Researcher: The target is the bacterial toxin MazF, with this sequence: MPPMTSYRFGDIVLVPFPFSNLTESKQRPAVIVSPAAYQQARPDCILLAITSQIRAPLSYGEALIDDWKAAGLLKPSLFKPLIFTVEQSLIRRRLGALMQSDQETLGGIIRLIMQQGLSA

The starting design is an 86-residue minibinder: QRISFLEALTEALEDYGDEEKLTILNQLLIYFEKDDKAELAAMSISEAQRLAGKELENTYDDDGSGLMSKEEAKAIVRNYQELFAQ

Backbone model:
Amino acid sequence: MPPMTSYRFGDIVLVPFPFSNLTESKQRPAVIVSPAAYQQARPDCILLAITSQIRAPLSYGEALIDDWKAAGLLKPSLFKPLIFTVEQSLIRRRLGALMQSDQETLGGIIRLIMQQGLSA
Amino acid sequence: QRISFLEALTEALEDYGDEEKLTILNQLLIYFEKDDKAELAAMSISEAQRLAGKELENTYDDDGSGLMSKEEAKAIVRNYQELFAQ
């Protein structure tokens, strides 16, 4: 049987702070944006950053996570347009997953920031 | 009004009895992947508060100050209890 625990698009995870092997205990929630097939074929995940530092007006590529509590977050939070990778073995915990409408919002951000060079 | 994460968490929990405090603190530590059963069972309330406060700071110190309000800590405790109670 295949493993039941592979990460999927929309999963909310705790990861070490990006680029910060210098601060062993620092961590951040982030959302998986790579599909399960990526995780099954490769040792890493592709993620998009989440922050609870919310300031209006929102900057380019930012959007609120409407159902943040249902997704497993402890504070109101927003997506930031910061894409990074983390080894799957360094993911500390899956906190939950985005509700459907927040997944659609996330998809919109990805299209916004990455569609250059794609055909319409 | 803005104080260390440890102080804010301690004050957010001050009205709970010791058994309830330890339950809440252990749940928060499990949320942050500090879930070794032997370590959790051996912790005093003060050890659990210190560790949970450090994890909150490591995860939610949004402005880098190392400070939060008692109100923010209370909201986090309530939000976690609501999340866990579903």

Where do they meet?

Modeller: The binder's second, fourth and fifth helices and nearby loops cover target residues Ser25 to Pro29, Ile50 to Gln53, much of Trp68 to Lys75, and a patch around Arg93. All structures and outcomes here are computed, and none has been checked by experiment.

Researcher: What does mutating binder Asn58 to Leu, in helix 4, do?

Modeller: Predicted affinity falls. Asn58 hydrogen-bonds to target Ser25 and, through its backbone, to target Arg28. The leucine variant cannot be placed reliably, so blaming lost polarity is only an inference.

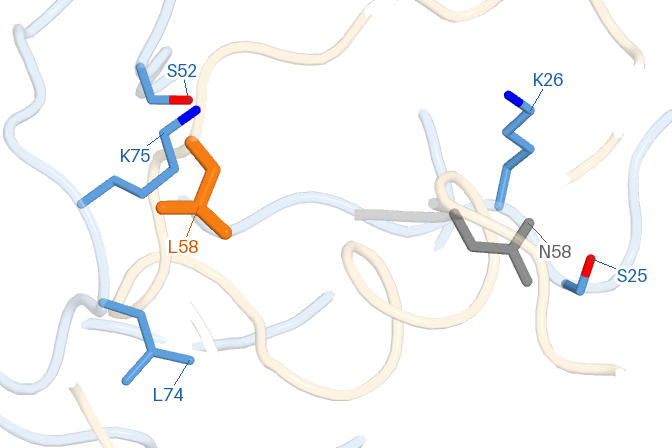
Asn58 to Leu, overlaid on the earlier pose near target Ser25 and Lys26, with the old side chain gray, the new orange and target residues blue. These views use one predicted model apiece and draw its polar contacts as dashes; the discussion ignores those that don't recur across predictions.

Researcher: And Asn58 to Asp?

Modeller: Predicted binding is essentially unchanged. Aspartate loses the bonds to target Arg28 and the Ser25 backbone, but still touches Ser25 and bonds to its side chain. Similar size and polarity may suffice.

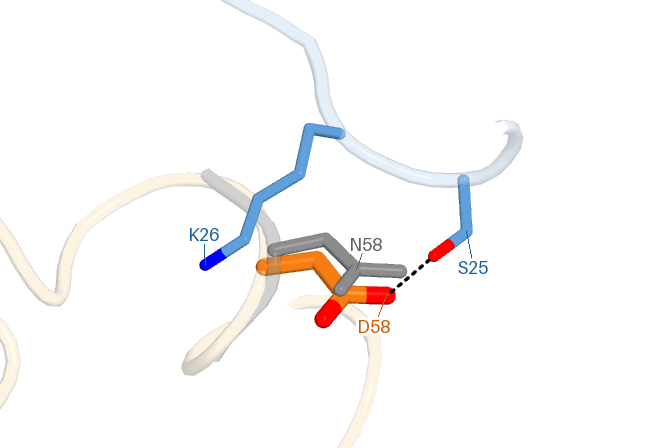
Asn58 to Asp beside target Ser25 and Lys26.

Researcher: What about Tyr31 to Leu, in helix 2?

Modeller: It is expected to be a weaker binder. The tyrosine lies against target Leu74 and Leu95 and hydrogen-bonds to the backbone of target Gly72. Leucine lacks both ring and hydroxyl, though without a reliable pose its contacts are unknown.

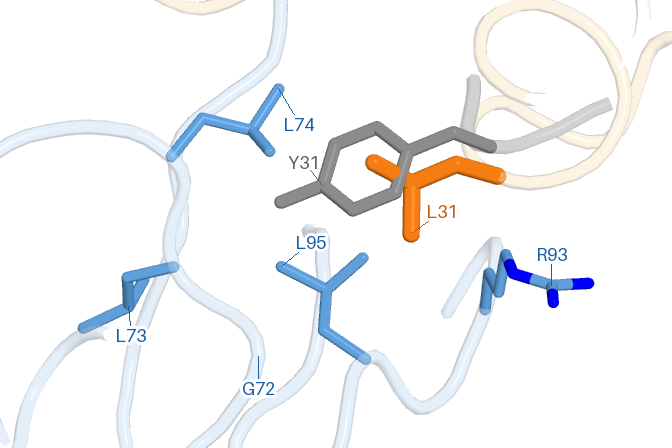
Tyr31 to Leu among target Gly72, Leu74 and Leu95.

Researcher: How does Tyr80 to Ile, in helix 5, fare?

Modeller: Predicted affinity rises sharply, making this the current lead. Both residues rest on target Leu74, but a compact aliphatic side chain may fit it better. Binder Glu33 also gains a salt bridge to target Arg92.

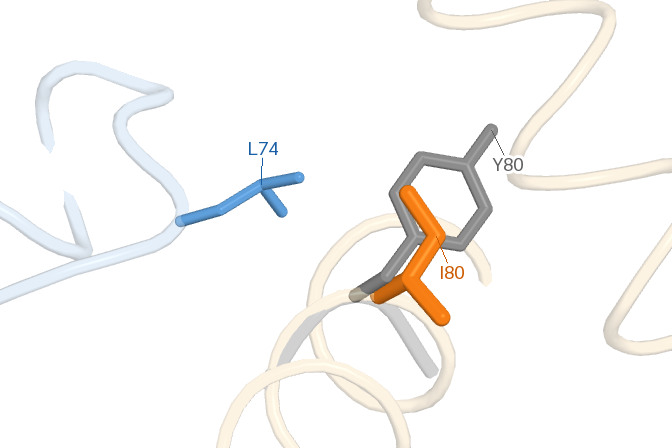
Tyr80 to Ile next to target Leu74.

Researcher: On that background, what does Phe32 to Leu do in helix 2?

Modeller: Predicted binding is improved, and the mutation is kept. Phenylalanine only grazes target Leu14, Gln27 and Leu74, whereas the leucine's backbone hydrogen-bonds to Gln27. Less bulk may let the main chain settle. The gain comes despite losing that Glu33 salt bridge and a bond from binder Asn79 to target Lys69.

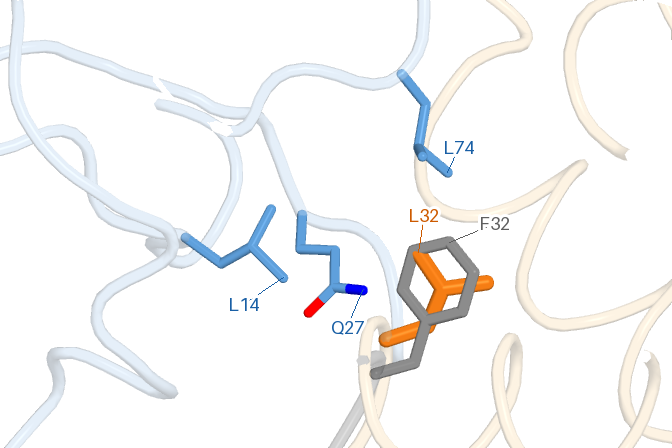
Phe32 to Leu with target Leu14, Gln27 and Leu74.

Researcher: What happens with Glu55 to Leu, in helix 4?

Modeller: Predicted affinity holds steady. In the current lead, the glutamate only brushes target Gln27, so little is lost when leucine makes no lasting contact.

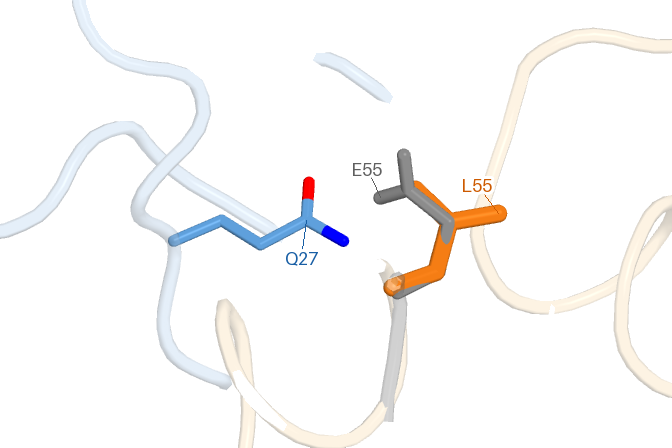
Glu55 to Leu near target Gln27.

Researcher: And Asp62 to Val, in the loop after that helix?

Modeller: Predicted binding is about the same. Aspartate forms a salt bridge with target Arg28 and hydrogen bonds with target Thr51, Ser52 and Gln53. Valine gives these up but leans against Arg28 and Gln53, which may compensate.

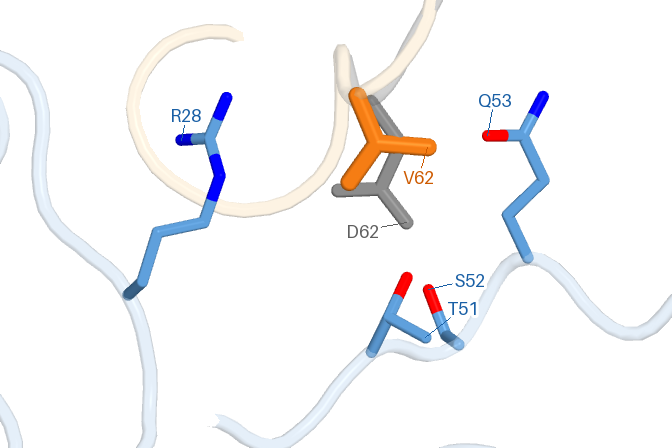
Asp62 to Val among target Arg28, Thr51, Ser52 and Gln53.

Researcher: What does the trial of Leu83 to Ala, in helix 5, show?

Modeller: Predicted affinity decreases greatly. Leucine skims target Gly72 and Leu74, and alanine has no stable contact. Such light contacts don't explain so large a drop; the leucine may support the binder's own packing.

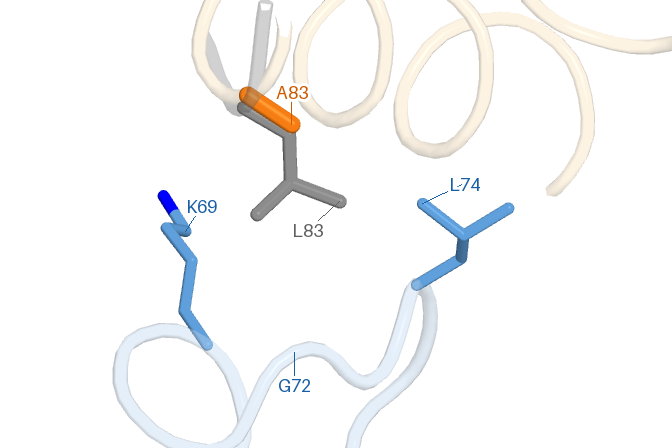
Leu83 to Ala near target Lys69, Gly72 and Leu74.

Researcher: Back in the loop, what about Asp62 to Glu?

Modeller: Predicted affinity increases, so Glu62 joins Leu32 and Ile80 in the current lead. It keeps hydrogen bonds to target Thr51 and Ser52 and lies against target Arg28, Thr51 and Gln53. The extra methylene seems to add enough packing to outweigh losing the salt bridge and the bond to Gln53's backbone.

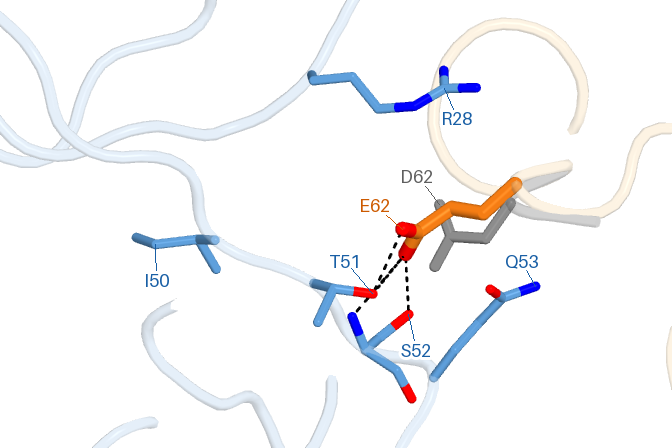
Asp62 to Glu with target Arg28 and Ile50 through Gln53.

Researcher: How about Tyr31 to Val?

Modeller: This is expected to be a much weaker binder. The backbone bond to target Arg93 survives, but the contacts with target Gly72, Leu74 and Leu95 vanish, presumably beyond valine's reach. Binder Leu32 and Tyr60 now meet Leu74, while binder Asn79 stops packing there. Together with the leucine result, this suggests that hydrophobicity alone cannot replace the ring and hydroxyl.

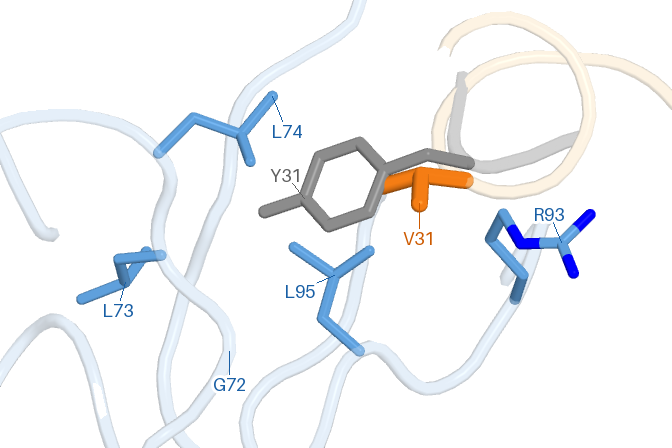
Tyr31 to Val among target Gly72, Leu74, Arg93 and Leu95.

Researcher: And Ile80 to Val?

Modeller: Predicted affinity hardly moves, and Ile80 stays. Valine still meets target Leu74, so either beta-branched side chain appears to fit.

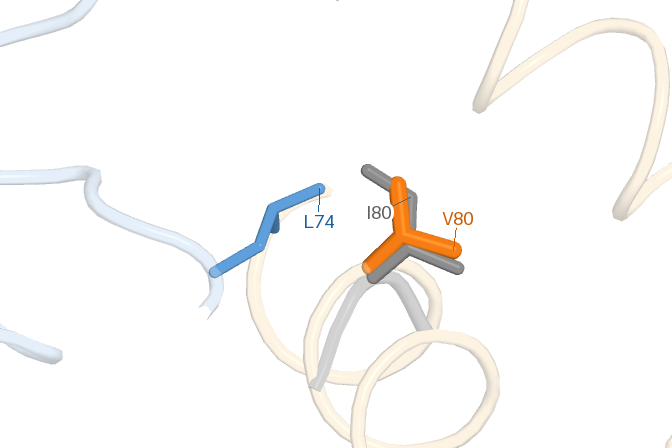
Ile80 to Val beside target Leu74.

Researcher: What does Glu11 to Gln do, in helix 1?

Modeller: It leaves predicted binding unchanged. Neither residue makes a persistent contact with MazF.

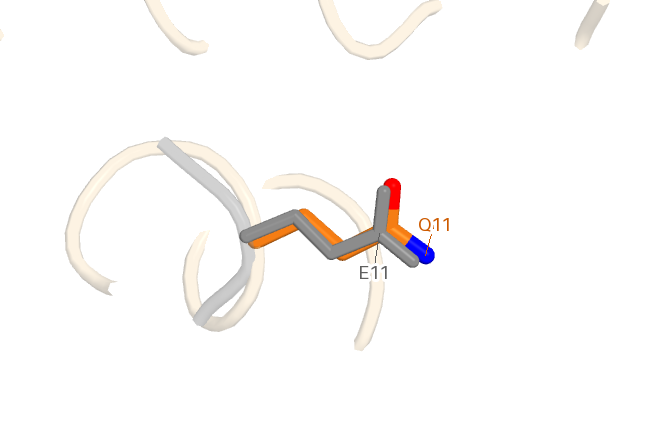
Glu11 to Gln, with no target residue close enough to draw.

Researcher: And the loop mutation Asp63 to Thr?

Modeller: Predicted affinity stays level. Both residues only graze target Gln53, so the charge seems dispensable.

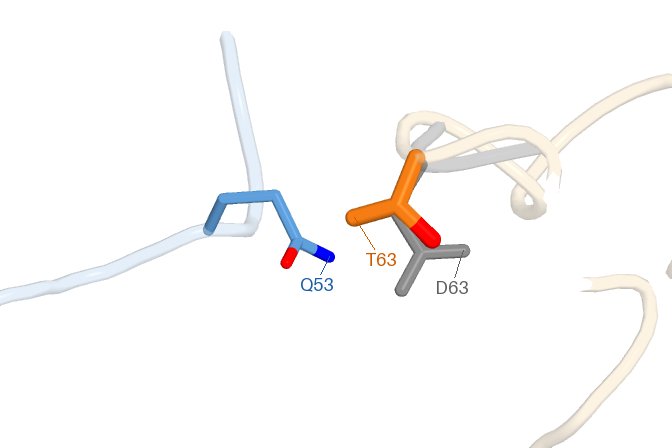
Asp63 to Thr near target Gln53.

Researcher: What follows from Thr59 to Leu, in helix 4?

Modeller: Predicted binding is reduced. Threonine touches and hydrogen-bonds to target Gln27. Leucine keeps the backbone bond to target Arg28 but rests on Arg28 and Pro29 instead. Binder Leu32 and Asn58 also lose their backbone bonds to Gln27, suggesting that threonine's hydroxyl helps organize a small network.

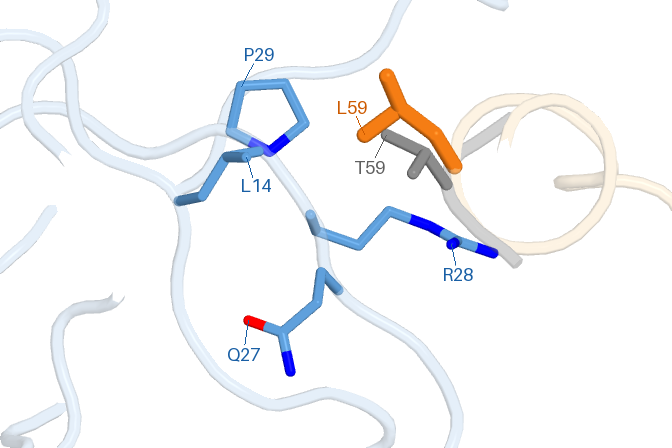
Thr59 to Leu with target Gln27, Arg28 and Pro29.

Researcher: What about Glu33 to Phe, in the loop after helix 2?

Modeller: There is no real change in predicted affinity. Glutamate now just brushes target Arg93, and phenylalanine finds no steady partner.

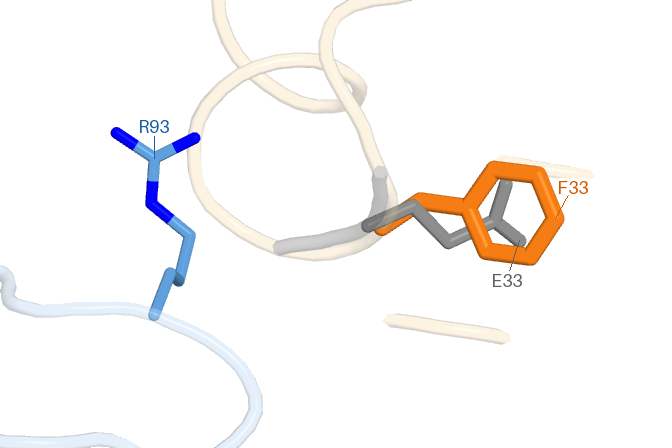
Glu33 to Phe near target Arg93.

Researcher: How does Leu28 to Asn, in helix 2, compare?

Modeller: Predicted affinity falls steeply. Either residue scarcely reaches target Leu74. Elsewhere, binder Asn79 stops packing against Leu74, while binder Tyr31, Glu55 and Tyr60 gain contacts with target Gly72, Gln27 and Leu74, respectively. These shifts don't account for the drop; a polar residue may disturb the binder's hydrophobic core.

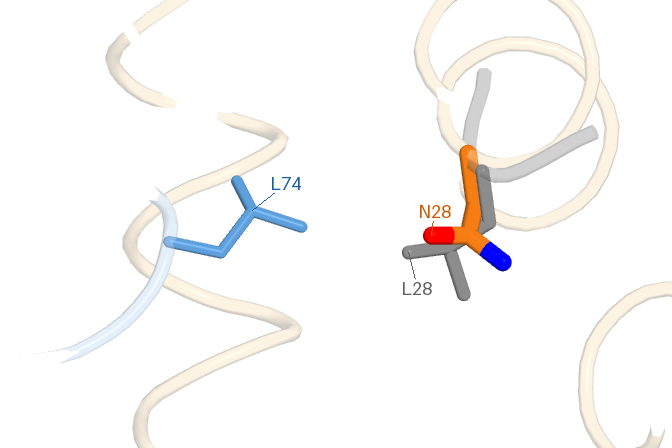
Leu28 to Asn near target Leu74.

Researcher: And Ile30 to Arg, in the same helix?

Modeller: Predicted binding is much the same. This position bonds to target Arg93 through its backbone, which arginine does too.

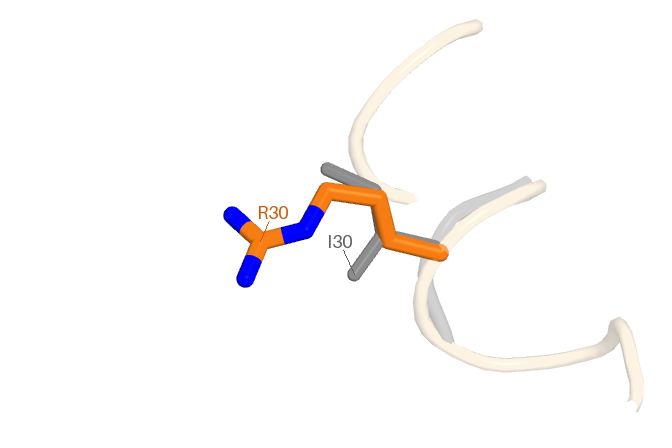
Ile30 to Arg, with no target residue near enough to show.

Researcher: What does Asn58 to Trp give?

Modeller: A decrease in predicted affinity. In the current lead, the asparagine touches target Ser25 and makes backbone bonds to target Gln27 and Arg28. Tryptophan lies against target Ser25 and Lys26 and loses both bonds. Given the leucine and aspartate trials, this position seems to prefer a small polar residue.

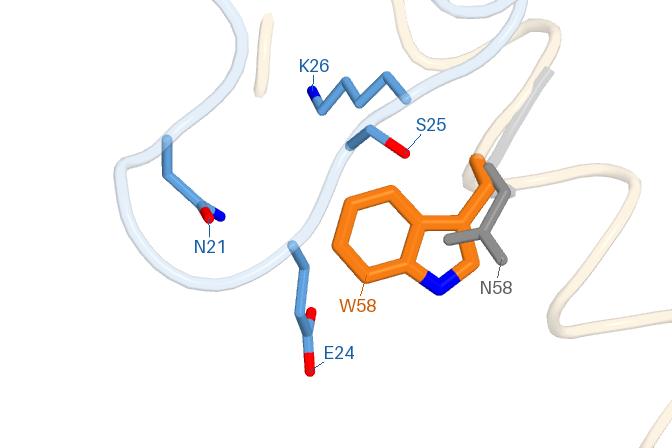
Asn58 to Trp beside target Asn21, Glu24, Ser25 and Lys26.

Researcher: Which design comes out best overall?

Modeller: The one combining Tyr80 to Ile, Phe32 to Leu and Asp62 to Glu. Its interface is confidently modelled, and it is expected to be a much stronger binder than the start: QRISFLEALTEALEDYGDEEKLTILNQLLIYLEKDDKAELAAMSISEAQRLAGKELENTYDEDGSGLMSKEEAKAIVRNIQELFAQ

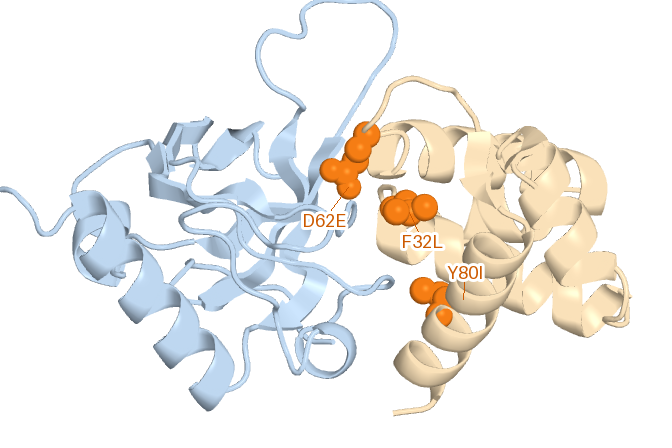
The final complex, with the target pale blue, the binder pale orange and the side chains that differ from the start as orange spheres.

Researcher: So what does this target want from a binder?

Modeller: The predictions favor hydrophobic cover for target Leu74, from tyrosine at binder position 31 and isoleucine or valine at 80. Along target Ser25 to Arg28, they favor a binder with asparagine or aspartate at 58, threonine at 59 and leucine over phenylalanine at 32. Glutamate at 62 combines packing with hydrogen bonds to target Thr51 and Ser52. Binder Glu72 and Glu82 pair with target Lys75 and Lys69, and binder Asn79 bonds to the backbone of target Leu74, though no trial varies them.

The predictions also favor keeping binder Leu28 and Leu83, despite their slight contact with MazF. They argue against asparagine at 28, alanine at 83, aliphatic replacements at 31, and bulky hydrophobic side chains at 58 or 59.